# A nanobody against a Cyclobacteriaceae response regulator

The starting design was a 122-residue nanobody (VHH) set against a helix and neighbouring strand of a Cyclobacteriaceae response regulator. All structures and binding effects here were computed, not measured, and may be mistaken.

Target: MKPDIIIIDDEEIVLMLIKRLVVKAGLHNSPQLFSNGMDGLNYLQSQNGRKSPILIFLDINMPGFDGWEFLELLQTFSLDFPTKVVIITSSVNQSDKVKSKTYESVIGYIEKPVTEDMMKGVAQLDGLSKYFE

Starting nanobody: QVQLQESGGGLVQPGGSLTLSCAASGYISDKSIMGWFRQAPGKENEGVAAINIETGSTTYADSVKGRFTISRDNAKDTVYLRMNSLKPEDTAIYYCASVQFPDDSGDTEDYWGQGTQVTVSS

Co-folded model of the target and the binder:
Amino acid sequence: MKPDIIIIDDEEIVLMLIKRLVVKAGLHNSPQLFSNGMDGLNYLQSQNGRKSPILIFLDINMPGFDGWEFLELLQTFSLDFPTKVVIITSSVNQSDKVKSKTYESVIGYIEKPVTEDMMKGVAQLDGLSKYFE
Amino acid sequence: QVQLQESGGGLVQPGGSLTLSCAASGYISDKSIMGWFRQAPGKENEGVAAINIETGSTTYADSVKGRFTISRDNAKDTVYLRMNSLKPEDTAIYYCASVQFPDDSGDTEDYWGQGTQVTVSS
Repeated sequence: MKPDIIIIDDEEIVLMLIKRLVVKAGLHNSPQLFSNGMDGLNYLQSQNGRKSPILIFLDINMPGFDGWEFLELLQTFSLDFPTKVVIITSSVNQSDKVKSKTYESVIGYIEKPVTEDMMKGVAQLDGLSKYFE
Repeated sequence: QVQLQESGGGLVQPGGSLTLSCAASGYISDKSIMGWFRQAPGKENEGVAAINIETGSTTYADSVKGRFTISRDNAKDTVYLRMNSLKPEDTAIYYCASVQFPDDSGDTEDYWGQGTQVTVSS
């Protein structure tokens, strides 16, 4: 069962670009967009009872409520469906990449700018490939 | 249903200026993002600039910061891209796009224009 996709980034140009790349890569026809992490979390909490997983493209460097805080709260949720996170960020900080691996929901880390080839590669990530056969 | 039409493209010398317009027919909700994308021959589609209609917030690609300005005419459903200090690397087809949010679910409705050619050549 293919995952539904949400995209969370405070930069609207990135939201529009990533959505277009997701559609062009064939991952989803209509990913949902959130310009802040709290709206994304509220959406996830409303989704219990679904059977499909949710793949989350998450920016870390958001003002106020950042991507690390998002990941911390996500871990506390009792969701009855799988969630998988691919971080998409402009950070070149190696410590951020290492920190991302401490979250079990995080399955990928992509530095901006994102290309169509990078997005096609998402379907091949460990933990996702079985959903995109 | 929204239809988008770009205009204002053309041929300009390096260092010159152009202003692109994107006219929307139909309702543009306060909960929308409008923006400009471009595609040069042999290159990937690239985000250029976007404006959040609800908040007025703008974002720009690093390659155009300080040279390009996105704006909206609040009395008209029109978005502008003022492009200054144009370089040959800015040569591309420029597309207007709108991402509309019909409710708070994060669902979107997307609309794209046909594109307008900008050519920067000496």

Numbering is sequential along each chain, not an antibody scheme. On the helix, binder Ile33, Phe37 and Val99 surrounded target Met16, binder Asn52 hydrogen-bonded to target Glu12, and binder Asp110 formed a salt bridge with target Lys19. The CDR3 loop followed the strand at target Gln32 and Leu33. All substitutions were made in the nanobody, each time on the baseline, the best design so far.

## Alanine 50 to proline, threonine 108 to leucine

Predicted binding was far weaker for this mutant. Ala50 had touched target Glu12 and Ile13, and Thr108 had hydrogen-bonded to target Lys19. No reliable pose emerged; a strained backbone or the missing hydroxyl could have been responsible.

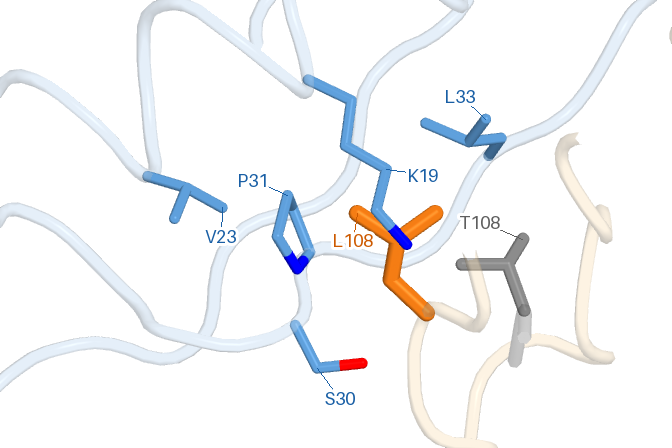
Threonine 108 (gray) to leucine (orange), overlaid on the baseline pose, with target residues including Lys19 and Leu33 in blue. Throughout, dashed lines are the polar contacts of just the one model drawn; the text goes by what most predictions agree on, which may be fewer bonds.

## Alanine 97 to glutamate

The Glu97 mutant ranked lower. Ala97, at the base of CDR3, had only grazed target Met16. The new placement was uncertain, but a larger, charged side chain may have suited that greasy spot poorly.

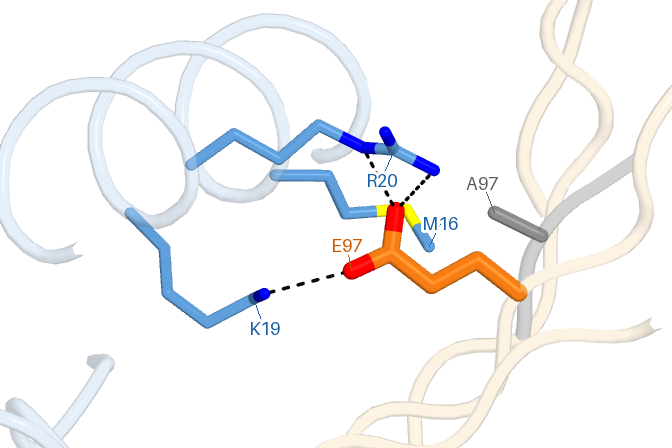
Alanine 97 to glutamate, with target Met16, Lys19 and Arg20.

## Glycine 106 to tryptophan

Tryptophan here was expected to hurt. Gly106 had hydrogen-bonded to target Leu33, backbone to backbone, and the mutant could not be placed confidently. That close approach may have depended on glycine's small size and flexibility.

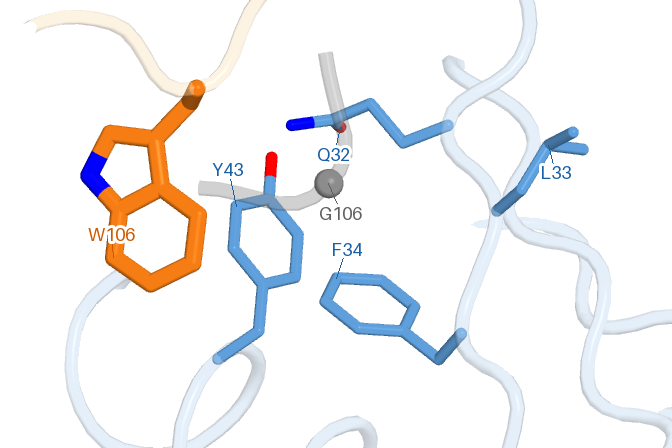
Glycine 106 to tryptophan on the baseline pose, with target Gln32, Leu33 and Tyr43.

## Valine 99 to proline, phenylalanine 101 to lysine

By the model, this mutant was far less likely to bind. Val99 had rested on target Met16 and Phe101 on target Leu33. Disturbing both hydrophobic contacts might explain why no dependable pose remained.

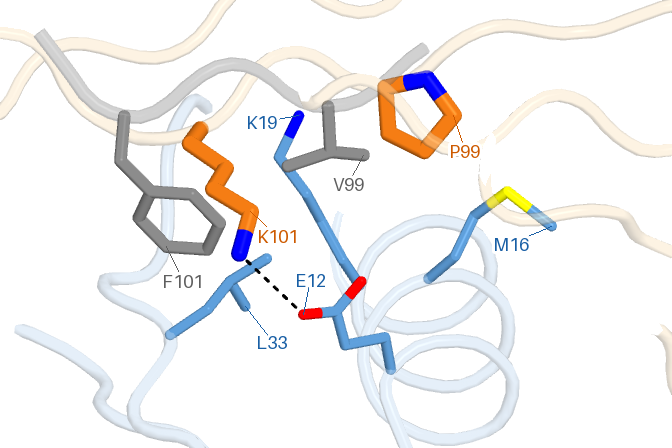
Valine 99 to proline and phenylalanine 101 to lysine, with target Met16 and Leu33.

## Threonine 59 to phenylalanine, aspartate 107 to leucine

The pair was computed to be unfavorable. Thr59 had hydrogen-bonded to the backbone of target Ile13, and Asp107 to target Gln32. Neither new side chain could make such bonds, though the uncertain pose left the cause open.

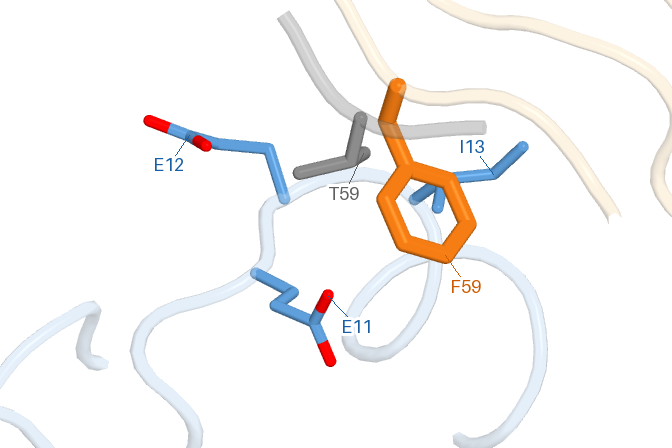
Threonine 59 to phenylalanine, with target Glu11, Glu12 and Ile13.

## Aspartate 107 to asparagine, glutamate 109 to aspartate

Predicted binding was stronger, and this mutant became the baseline. Asn107 gave up aspartate's hydrogen bond to target Gln32, while position 109 had no steady contact before or after. Elsewhere, Val99 gained packing against target Lys19 and Leu33, and Phe37 against target Arg20, although other contacts lapsed, including Ser105's bond to target Gln32. The benefit may have been indirect, and neither substitution could be credited alone.

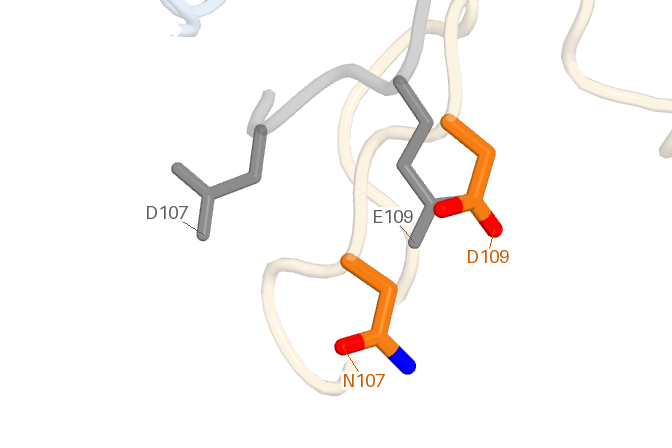
Aspartate 107 to asparagine and glutamate 109 to aspartate, with the earlier binder overlaid on the new pose.

## Asparagine 52 to arginine

The Arg52 mutant ranked far below the new baseline. In CDR2, asparagine's hydrogen bond to target Glu12 became a salt bridge, but the nanobody shifted, losing contacts with target Lys19, Arg20 and Glu116 while gaining hydrogen bonds along the strand. Accommodating the long side chain perhaps cost more than the charge pair returned.

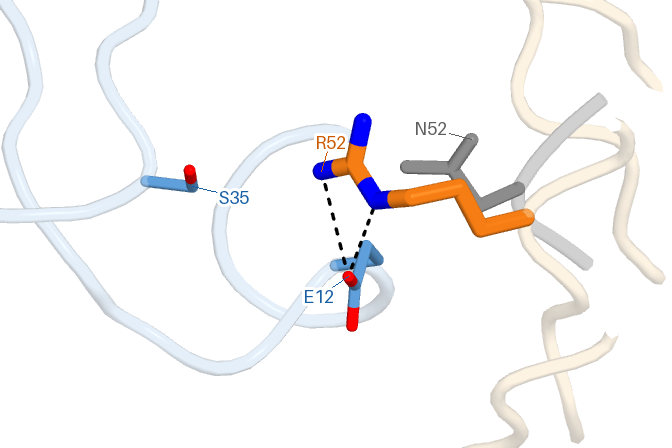
Asparagine 52 to arginine, with target Glu12 and Ser35.

## Asparagine 52 to aspartate

Aspartate was computed to be strongly unfavorable. It replaced the amide that had bonded to target Glu12 with a similarly sized acid, and no clear pose resulted. Repulsion between the two carboxylates was a plausible cause.

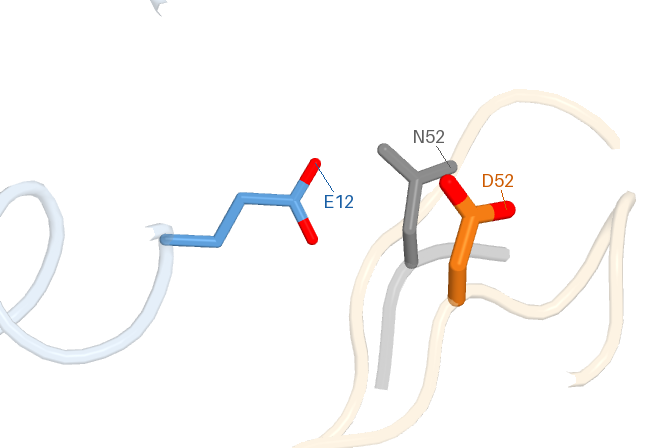
Asparagine 52 to aspartate, with target Glu12.

## Methionine 34 to phenylalanine, aspartate 110 to glutamate

Together these weakened predicted binding. Binder position 34 still only brushed target Met16. Glu110 kept the salt bridge to target Lys19 but lost aspartate's packing against it, and the pose moved, breaking Glu44's bond to target Glu116. Preserving the charge did not preserve the fit, though either substitution could have caused the shift.

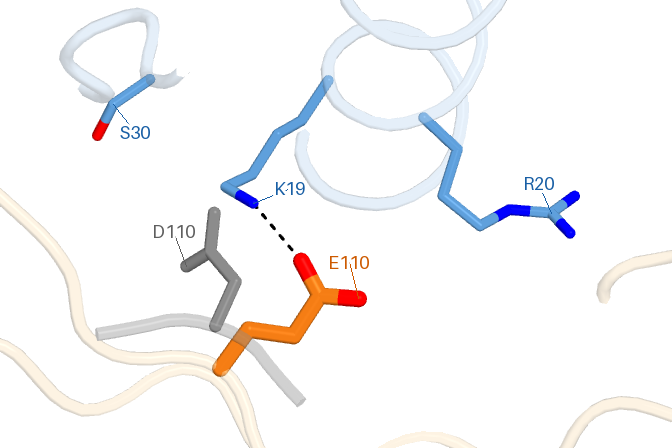
Aspartate 110 to glutamate, with target Lys19, Arg20 and Ser30.

## Proline 102 to valine, threonine 108 to glutamine

This combination was expected to hurt greatly. In the baseline, Pro102 lay against target Gln32 and Phe34, and Thr108 hydrogen-bonded to target Ser30. Glutamine may have been too long for that bond, but there was no trustworthy pose to check.

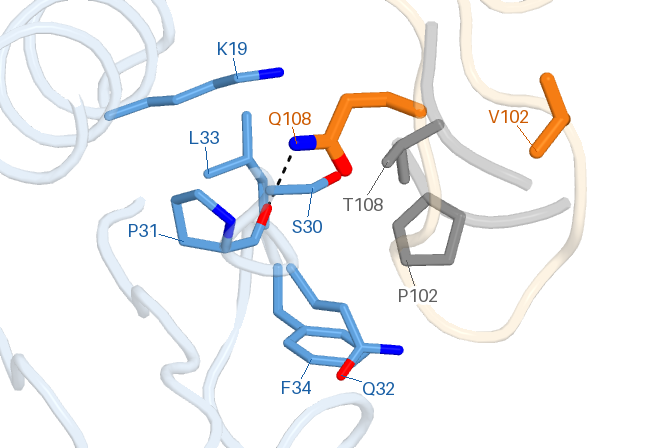
Proline 102 to valine and threonine 108 to glutamine, with target Ser30, Gln32 and Phe34.

## Alanine 97 to methionine, threonine 108 to tyrosine

The model made this mutant much less likely to bind. Ala97 had leaned on target Met16, and Thr108 had bonded to target Ser30. Both replacements added bulk, suggesting crowding, although the complex remained unresolved.

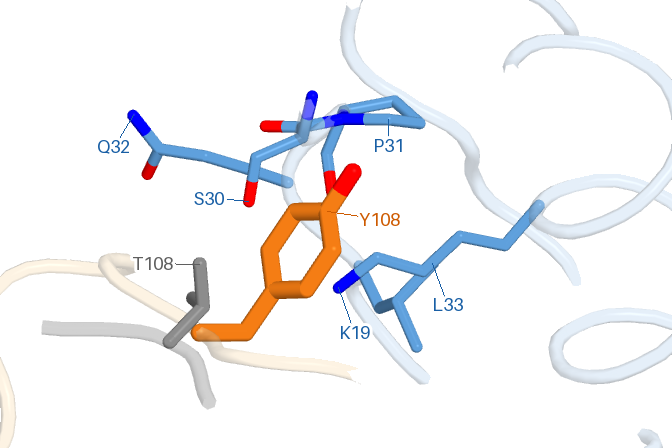
Threonine 108 to tyrosine on the baseline pose, with target Lys19, Ser30 and Leu33.

## Asparagine 52 to aspartate, phenylalanine 101 to leucine

Predicted binding fell sharply. Phe101 had contacted target Leu15, Leu33, Phe34 and Ser35, and the mutant found no convincing placement. Asp52, opposite target Glu12, had already ranked far lower alone, so leucine's own effect stayed unknown.

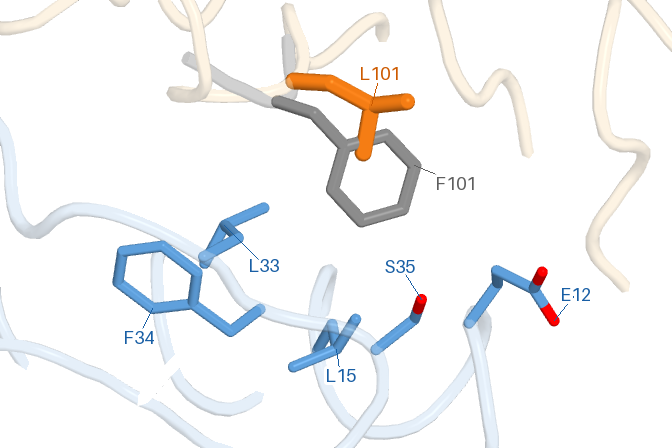
Phenylalanine 101 to leucine on the baseline pose, with target Leu15, Leu33 and Phe34.

## Asparagine 107 to arginine

Arginine at 107 ranked lower. Unlike the baseline's asparagine, it reached target Gln32, and the shifted loop gained hydrogen bonds. However, Val99 left target Lys19 and Leu33, and Phe37 left target Arg20. These exchanges did not clearly explain the decline.

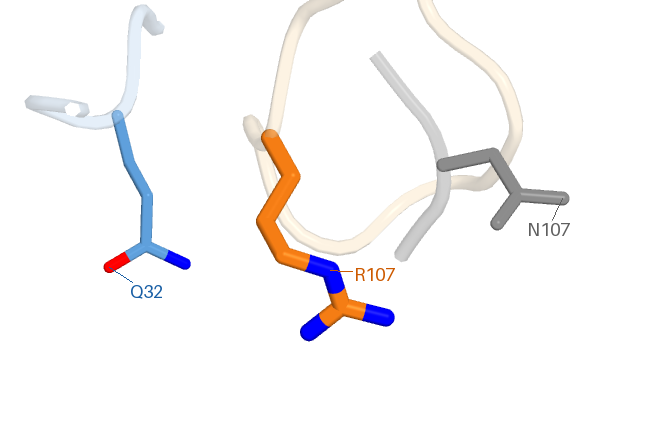
Asparagine 107 to arginine beside target Gln32, with the earlier binder overlaid on the new pose.

## Glycine 35 to lysine, alanine 50 to asparagine

These substitutions were computed to be highly unfavorable. Gly35 had skimmed target Met16, and Ala50 had sat against target Ile13. The mutant's pose was uncertain; larger polar groups probably fitted poorly against this hydrophobic helix face.

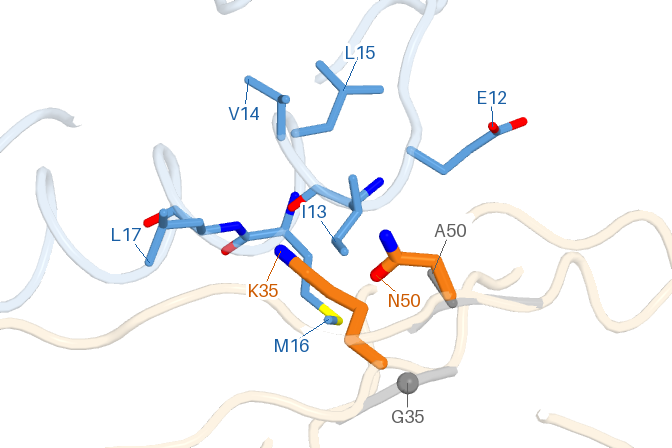
Glycine 35 to lysine and alanine 50 to asparagine on the baseline pose, with target Ile13 and Met16.

## Threonine 59 to glycine

With Gly59, predicted binding was much weaker. Thr59's faint contacts with target Glu12 and Ile13 did not explain so large an effect, or the lack of a settled pose. Glycine may have loosened the nanobody's own strand.

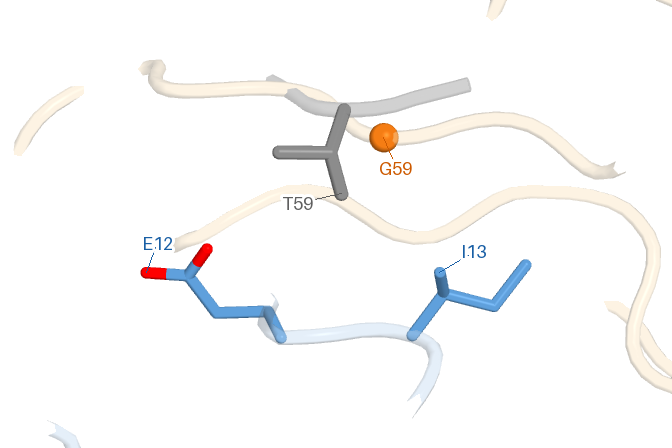
Threonine 59 to glycine, with target Glu12 and Ile13.

## Proline 102 to lysine

Lysine was expected to help, and it was kept. It made no lasting target contact, whereas proline had touched target Gln32 and Phe34. The pose shifted: Phe37 reached target Ile13, while Ser105 regained its backbone bond to target Gln32 and met target Tyr43. Phe37 left target Arg20, and Val99 left target Lys19 and Leu33. Lysine may have let CDR3 resettle, though the earlier Val102 double mutant showed that removing proline did not guarantee a gain.

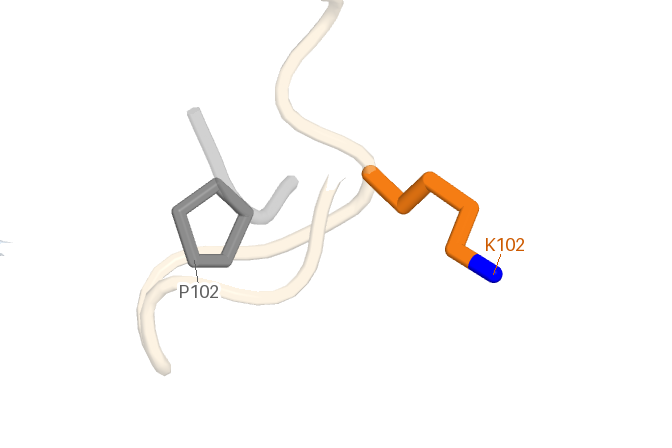
Proline 102 to lysine, with the earlier binder overlaid on the new pose.

## The final design and what the target favored

The best design carried proline 102 to lysine, aspartate 107 to asparagine and glutamate 109 to aspartate. It ranked far above the start, with moderate confidence in its predicted interface.

Final nanobody: QVQLQESGGGLVQPGGSLTLSCAASGYISDKSIMGWFRQAPGKENEGVAAINIETGSTTYADSVKGRFTISRDNAKDTVYLRMNSLKPEDTAIYYCASVQFKDDSGNTDDYWGQGTQVTVSS

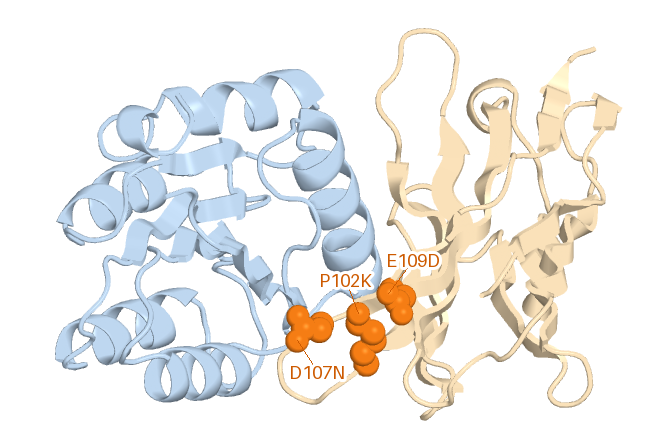
The final complex, with the target pale blue, the binder pale orange and substituted side chains as orange spheres.

The predictions favored hydrophobic cover for target Ile13, Met16 and Leu17, supplied by binder Phe37, Ala50 and Val99. Along the target strand, they favored binder Phe101 against Leu33, with backbone hydrogen bonds from binder Ser105 and Gly106. Target Lys19 was met by a short hydroxyl side chain and an acid, binder Thr108 and Asp110. Framework Glu44 and Trp112 added contacts with target Glu116 and Arg20, respectively.

The predictions also favored keeping binder Asn52 and Thr59, and avoiding either charge at 52, an acid at 97 and bulk at 106. Larger residues at binder positions 35, 50 and 108 looked unfavorable too, though only in paired substitutions. The computed gains came from CDR3 positions left with little direct target contact, while the main contacting residues were retained.